# A nanobody against a DUF2493 domain-containing protein

The target was a DUF2493 domain-containing protein from Eubacteriales, possibly a single domain of it: MRVAVIGSRDICGLTPDFIIPYLPKNTTQLISGGAKGVDFLAQKVAEARSLPLLCLRPNYNRYGRRAPILRNYEICRHAELVLAFWNMNSPGTRSAILYCIRHGIPVRVIPVEK

The starting binder was a nanobody (VHH): QVQLQESGGGLVQAGGSLRLSCKASGILSSLDLVTWYRQAPGKERELVALIFKTGTEGTVDSVKGRFTISRDNVQNTVYLEMNNLKPEDTAVYYCNAKNFATGAQYWGQGTQVTVSS

Here is the predicted structure of the unmutated complex.
Amino acid sequence: MRVAVIGSRDICGLTPDFIIPYLPKNTTQLISGGAKGVDFLAQKVAEARSLPLLCLRPNYNRYGRRAPILRNYEICRHAELVLAFWNMNSPGTRSAILYCIRHGIPVRVIPVEK
Amino acid sequence: QVQLQESGGGLVQAGGSLRLSCKASGILSSLDLVTWYRQAPGKERELVALIFKTGTEGTVDSVKGRFTISRDNVQNTVYLEMNNLKPEDTAVYYCNAKNFATGAQYWGQGTQVTVSS
């Protein structure tokens, strides 16, 4: 199962040990944007579970500052399950959650503190 | 209907380079996602790299910094540039394409890459 880990950039105190229990046992690949916060923790989770990590890179040259938004939607489209660790404030994470809901992409929203 | 043809495989020494091509028989820009997979003998097929029609791309950690994926919509071709090749990269390489609107999926026949030590 391809599992995406997305989340707010302003996350404090989260560890890979918090994220790992949410991964299905049949996870075969992690997907991340590789940014700060939850995206950065995805690398540590991949190492702990010996999973291949796929980081999607935005096309800034074509889309400028819209590129990270489009990349987030593409992460969701490639994933079979999206784990969204959301501080209830991040508009980028909210946008990705709504995209998953609109397109019938399985998403689990995990509220986290700032 | 779209057909995919891989090319550019072959025998290369460790440390060498190859460029794989995945040419689409239709309009490449109508395909939302192109993915390179590889399968070594006795192993499961694994994802190597992918590129969306928007140009968003990704590679798995095992090939990061060595492989680069790109697309050329004029030539209807997706490329996989493979540098600093290792014997562990020996496999049949397949391209796959998806259309998100229709759910259609297409596979190529594969191209062999052999990296000798």
């Amino acid at each position: 199962m391809r599992v995406a880990v997305i989340g707010s950039r302003d996350i404090c105190g989260l560890t890979p040990d918090f994220i790992i229990p949410y991964l299905p046992k049949n996870t075969t690949q992690l997907i991340s944007g590789g940014a700060k916060g939850v995206d950065f923790l995805a690398q540590k989770v991949a190492e702990a579970r010996s999973l291949p990590l796929l980081c999607l890179r935005p096309n800034y040259n074509r889309y400028g500052r819209r590129a990270p938004i489009l990349r987030n939607y593409e992460i969701c489209r490639h994933a079979e399950l999206v784990l969204a660790f959301w501080n209830m404030n991040s508009p980028g994470t909210r946008s990705a959650i709504l995209y998953c809901i609109r397109h019938g992409i399985p998403v689990r929203v995990i509220p986290v503190e700032k | 209907q779209v057909q995919l043809q891989e090319s550019g495989g072959g025998l290369v020494q460790a440390g060498g380079s190859l460029r794989l091509s995945c040419k689409a028989s239709g309009i490449l820009s109508s395909l939302d996602l192109v993915t390179w997979y590889r399968q070594a003998p006795g192993k499961e097929r694994e994802l190597v790299a992918l590129i969306f029609k928007t140009g968003t791309e990704g590679t798995v950690d095992s090939v990061k910094g060595r492989f680069t994926i790109s697309r050329d919509n004029v030539q209807n071709t997706v490329y996989l540039e493979m540098n600093n090749l290792k014997p562990e990269d020996t496999a049949v390489y397949y391209c796959n394409a998806k259309n998100f609107a229709t759910g259609a999926q297409y596979w190529g026949q594969g191209t062999q890459v052999t990296v000798s030590s």

The site spanned a target strand carrying L53, L54, L56 and R57, a loop carrying N59, and helical residues Y63, E74, R77 and H78. The binder met it through CDR2, CDR3 and the framework. Numbering is sequential along each chain rather than by an antibody scheme.

All structures, and all verdicts on whether a swap strengthened, weakened or maintained binding, were computed rather than measured. Each candidate was made from the running best and compared with it.

## 1. L50V

Binder L50, in CDR2, packed against target L54, L56 and H78. Shortening it to valine was predicted to be neutral, and the starting design remained the running best. Valine reached only target L54, and binder T56 lost contact with target L56. The patch apparently tolerated a smaller hydrophobic group.

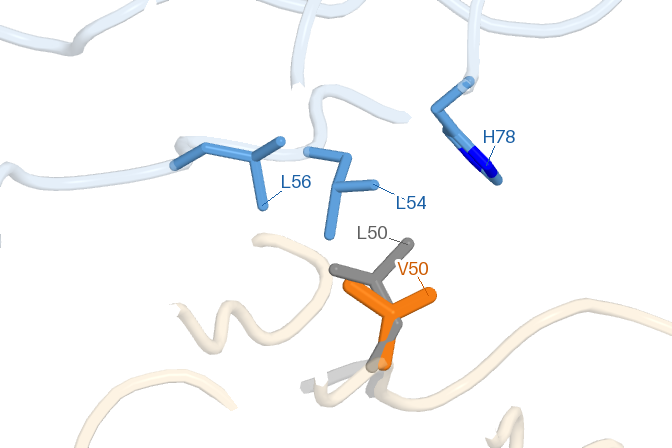
L50V beside target L54, L56 and H78, with the old side chain gray, the new one orange and target residues blue. These views use one predicted model apiece and draw its polar contacts as dashes; the text counts only contacts that most of the models share.

## 2. F52R

Binder F52, also in CDR2, lay against target L56 and E74. With arginine there, the candidate ranked far worse. No reliable binding pose emerged. Although arginine can pair with glutamate, its charged tip was probably a poor substitute for a ring resting on leucine.

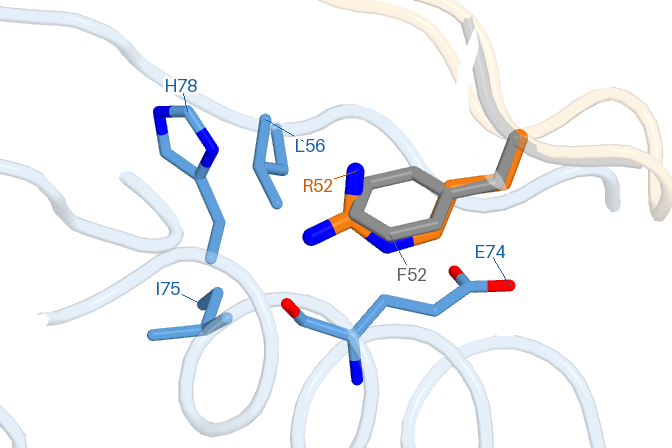
F52R laid onto the earlier pose, near target L56, E74, I75 and H78.

## 3. F52G

This swap removed the binder side chain that touched target L56 and E74. It was predicted to be strongly deleterious, and the binder could not be placed with confidence. Since glycine adds neither bulk nor charge, the ring's own packing likely mattered, though a more flexible backbone may have contributed.

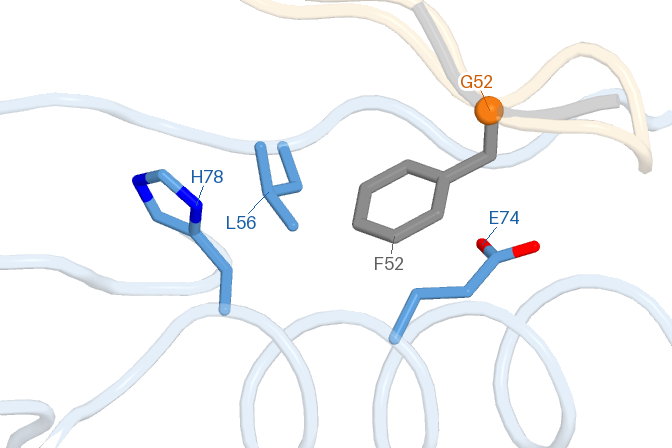
F52G superimposed on the earlier pose, with target L56, E74 and H78.

## 4. K98L

In CDR3, binder K98 sat close to target R2, another positive charge. The leucine candidate underperformed badly in silico and had no dependable pose. Removing a like charge might have been expected to help, so the lysine presumably served a role that this contact did not reveal.

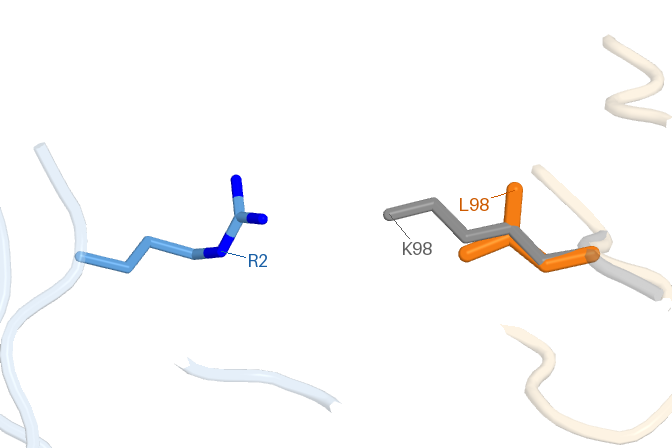
K98L overlaid on the earlier pose, near target R2.

## 5. L50F

Phenylalanine replaced the binder leucine that met target L54, L56 and H78. The candidate ranked worse, and its placement was uncertain. Given that valine was tolerated, the likely problem was a rigid ring too large for the space.

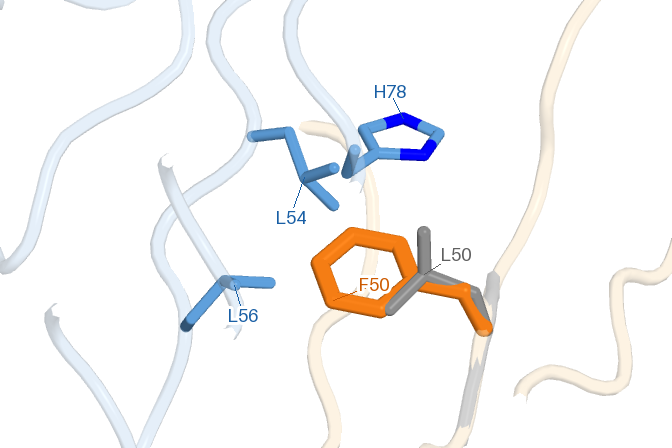
L50F laid onto the earlier pose, among target L54, L56 and H78.

## 6. F52K

Here lysine took the place of the binder ring lying on target L56 and E74. The swap was predicted to be very harmful, leaving no trustworthy pose. As with arginine, a possible salt bridge to target E74 seemingly could not compensate for a broad nonpolar face.

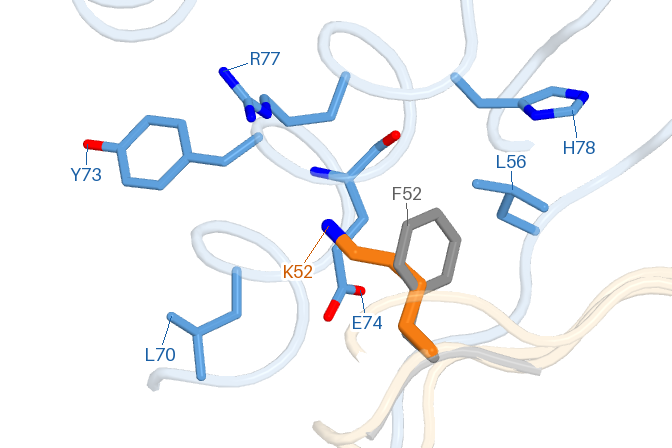
F52K superimposed on the earlier pose, with nearby target residues including L56, E74, R77 and H78.

## 7. L33A

Binder L33, in CDR1, only grazed target H78. Alanine was predicted to be beneficial, and this candidate became the running best. The new residue made no consistent target contact. Trimming the side chain may have let its neighbours settle against the helix, but the contacts did not establish this.

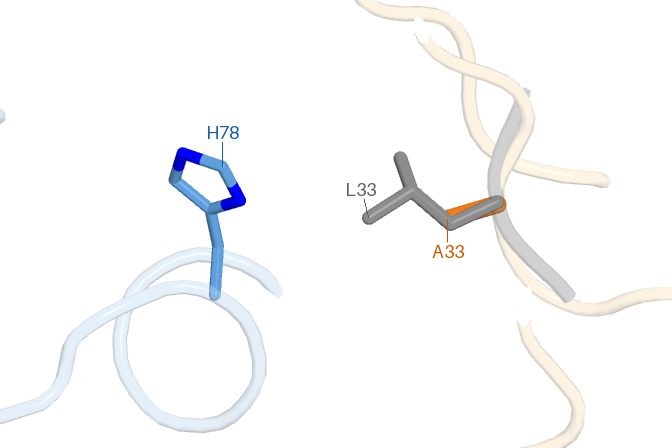
L33A near target H78.

## 8. E57I

Binder E57, in CDR2, formed a backbone-to-backbone hydrogen bond with target R57. The isoleucine candidate underperformed in silico, with no convincing pose. Isoleucine retains the backbone groups, so the cost probably lay in the side chain: glutamate complements the arginine's charge, whereas a branched hydrocarbon cannot.

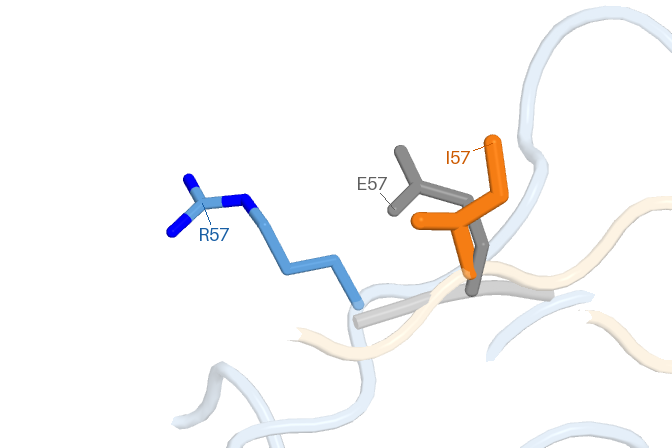
E57I beside target R57.

## 9. T56S

In the running best, CDR2 residue T56 packed against target L56, R71 and E74 and hydrogen-bonded to E74. Serine ranked better and was carried forward alongside L33A. It retained only the contact with target R71. However, binder F52 now reached target H78, and binder T54 gained a backbone hydrogen bond to target E74. Losing a methyl group may have let the loop seat more closely, trading local contacts for better ones nearby.

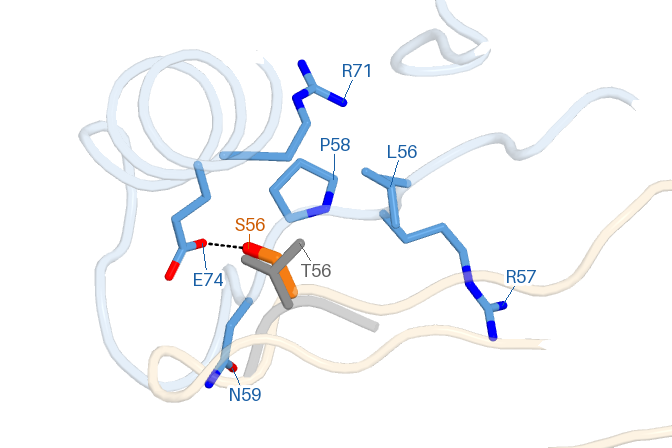
T56S with surrounding target residues including L56, R71 and E74.

## 10. F52Y

By now, binder F52 nestled among target L56, E74, I75 and H78. Adding a hydroxyl to make tyrosine was predicted to be deleterious. The ring kept target L56 and E74 but lost I75 and H78. Binder L50 also lost target H78, binder S56 lost target R71, and the backbone bond from binder T54 to target E74 disappeared. The hydroxyl probably fitted poorly in this snug, largely nonpolar spot and displaced the loop.

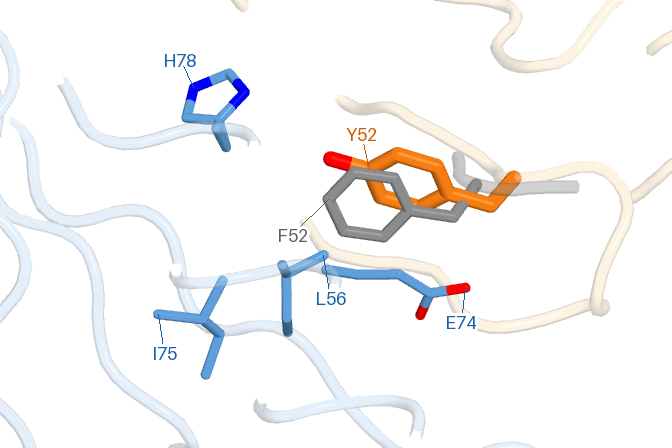
F52Y among target L56, E74, I75 and H78.

## 11. T35L

Binder T35, in CDR1, made only glancing contact with target H78. A leucine there ranked far worse. It still just brushed the histidine, while binder L47 lost its packing on target L54. Backbone hydrogen bonds from binder T54 to target E74 and from binder F100 to target R77 also vanished. Such scattered losses suggested that the extra bulk had shifted the whole binding face.

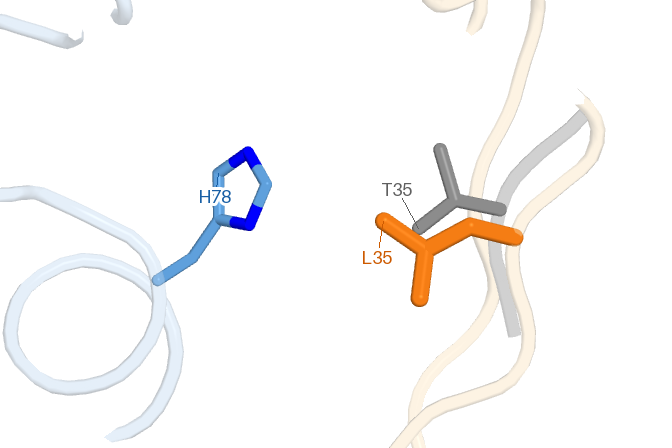
T35L near target H78.

## 12. T54N

Binder T54, in CDR2, made backbone hydrogen bonds to target N59 and E74, packed against Y63 and E74, and also hydrogen-bonded to E74 through its side chain. Asparagine was predicted to be highly deleterious, and no pose could be assigned confidently. Though also polar, its longer, flat amide probably could not reproduce threonine's compact combination of a hydroxyl for bonding and a methyl for packing.

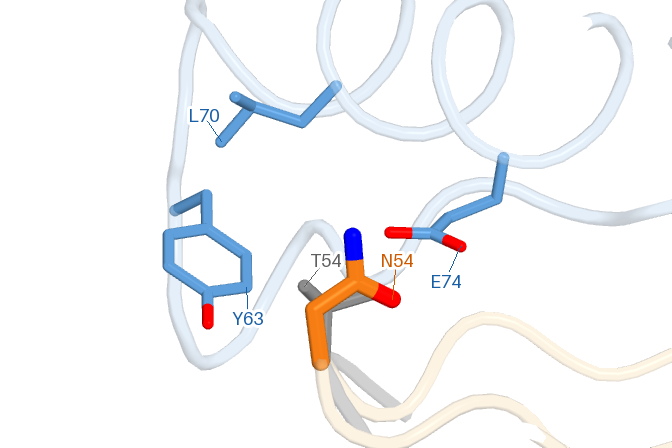
T54N beside target Y63, L70 and E74.

## 13. K98R

Arginine replaced the CDR3 lysine lying near the like-charged target R2. This candidate outperformed the running best by a wide margin in silico and took its place. R98 remained close to target R2, while binder L47 gained packing on target P52 and binder K53 gained a backbone hydrogen bond to target E74. Together with the leucine result, this suggested that a long, positive side chain supported the binder's shape or orientation. The local contact itself did not explain arginine's advantage.

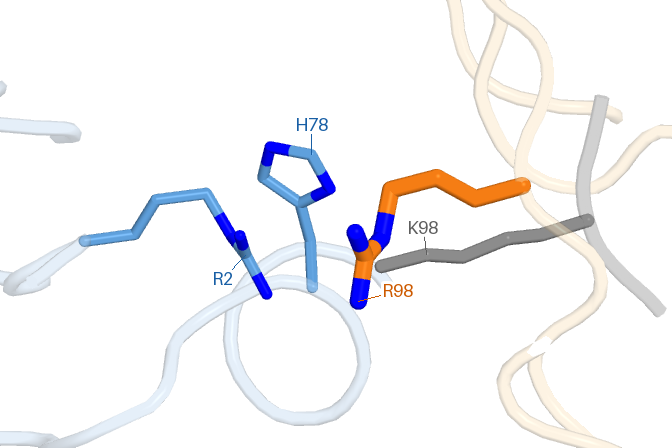
K98R near target R2 and H78.

## 14. S30I

Binder S30, in CDR1, had no persistent contact with the target. Isoleucine was predicted to be harmless but no improvement, so serine stayed. The new side chain did not engage the target either, and probably lay too far away to matter.

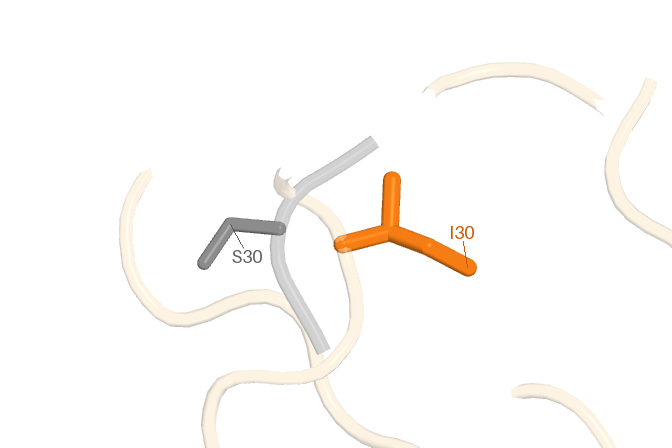
S30I, with no target residue close enough to be drawn.

## 15. S56D

Binder S56 rested against target R71. Swapping it for aspartate was predicted to be severely harmful, and no reliable pose was found. Aspartate could in principle pair with that arginine, but target E74 was also nearby. Repulsion from the glutamate, along with added bulk where serine had outranked threonine, was a plausible cause.

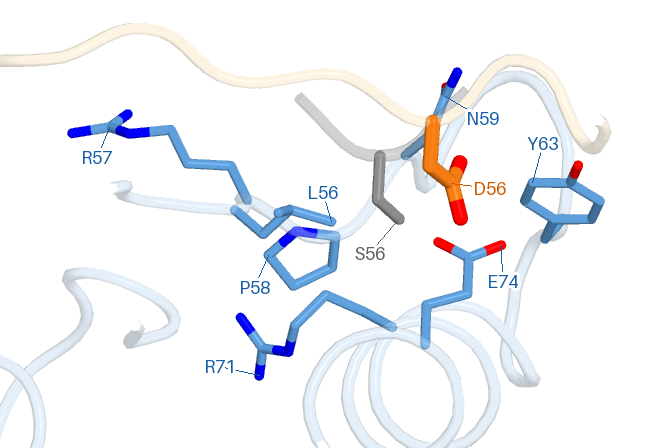
S56D with surrounding target residues including L56, R57, R71 and E74.

## 16. R98G

Glycine removed the binder arginine that sat near target R2. The candidate ranked far worse and lacked a credible pose. Both uncharged replacements at this position had now fared poorly, consistent with a need for a long, basic side chain. Glycine may also have loosened CDR3.

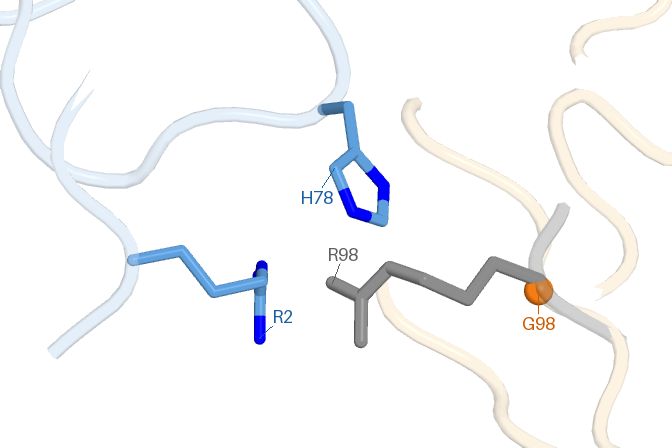
R98G overlaid on the earlier pose, near target R2 and H78.

## The final design

The overall best was candidate 13, carrying L33A/T56S/K98R. It ranked far better than the start, and its interface was predicted with confidence.

Its sequence was: QVQLQESGGGLVQAGGSLRLSCKASGILSSLDAVTWYRQAPGKERELVALIFKTGSEGTVDSVKGRFTISRDNVQNTVYLEMNNLKPEDTAVYYCNARNFATGAQYWGQGTQVTVSS

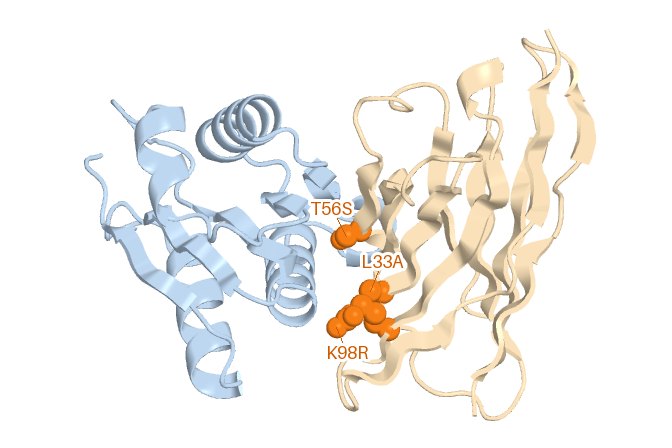
The final complex, with the target pale blue, the binder pale orange and the side chains at L33A/T56S/K98R shown as orange spheres.

## What this target wants

The predictions favored a closely fitted nonpolar centre. Binder F52 covered target L56, E74, I75 and H78, and outranked every replacement tried, even tyrosine. Binder position 50 suited leucine or valine against target L54. Binder L47 packed on target Q29, P52 and L54, while binder F100 packed on target E74, R77 and H78 and made a backbone hydrogen bond to R77, though neither position was varied.

Around that centre, the predictions favored precise polar contacts: threonine at binder position 54 to engage target N59, Y63 and E74, and a small, uncharged serine at 56. Binder E57 met target R57 through both a backbone bond and a salt bridge in the final model. Arginine was preferred at binder position 98, despite the neighbouring target R2.

On the binder, the predictions argued against extra bulk at 35 or 50, a charge or a missing ring at 52, asparagine at 54, aspartate at 56, isoleucine at 57 and loss of the basic side chain at 98. Where the binder only skimmed target H78, they favored compact side chains: alanine at 33 and threonine at 35.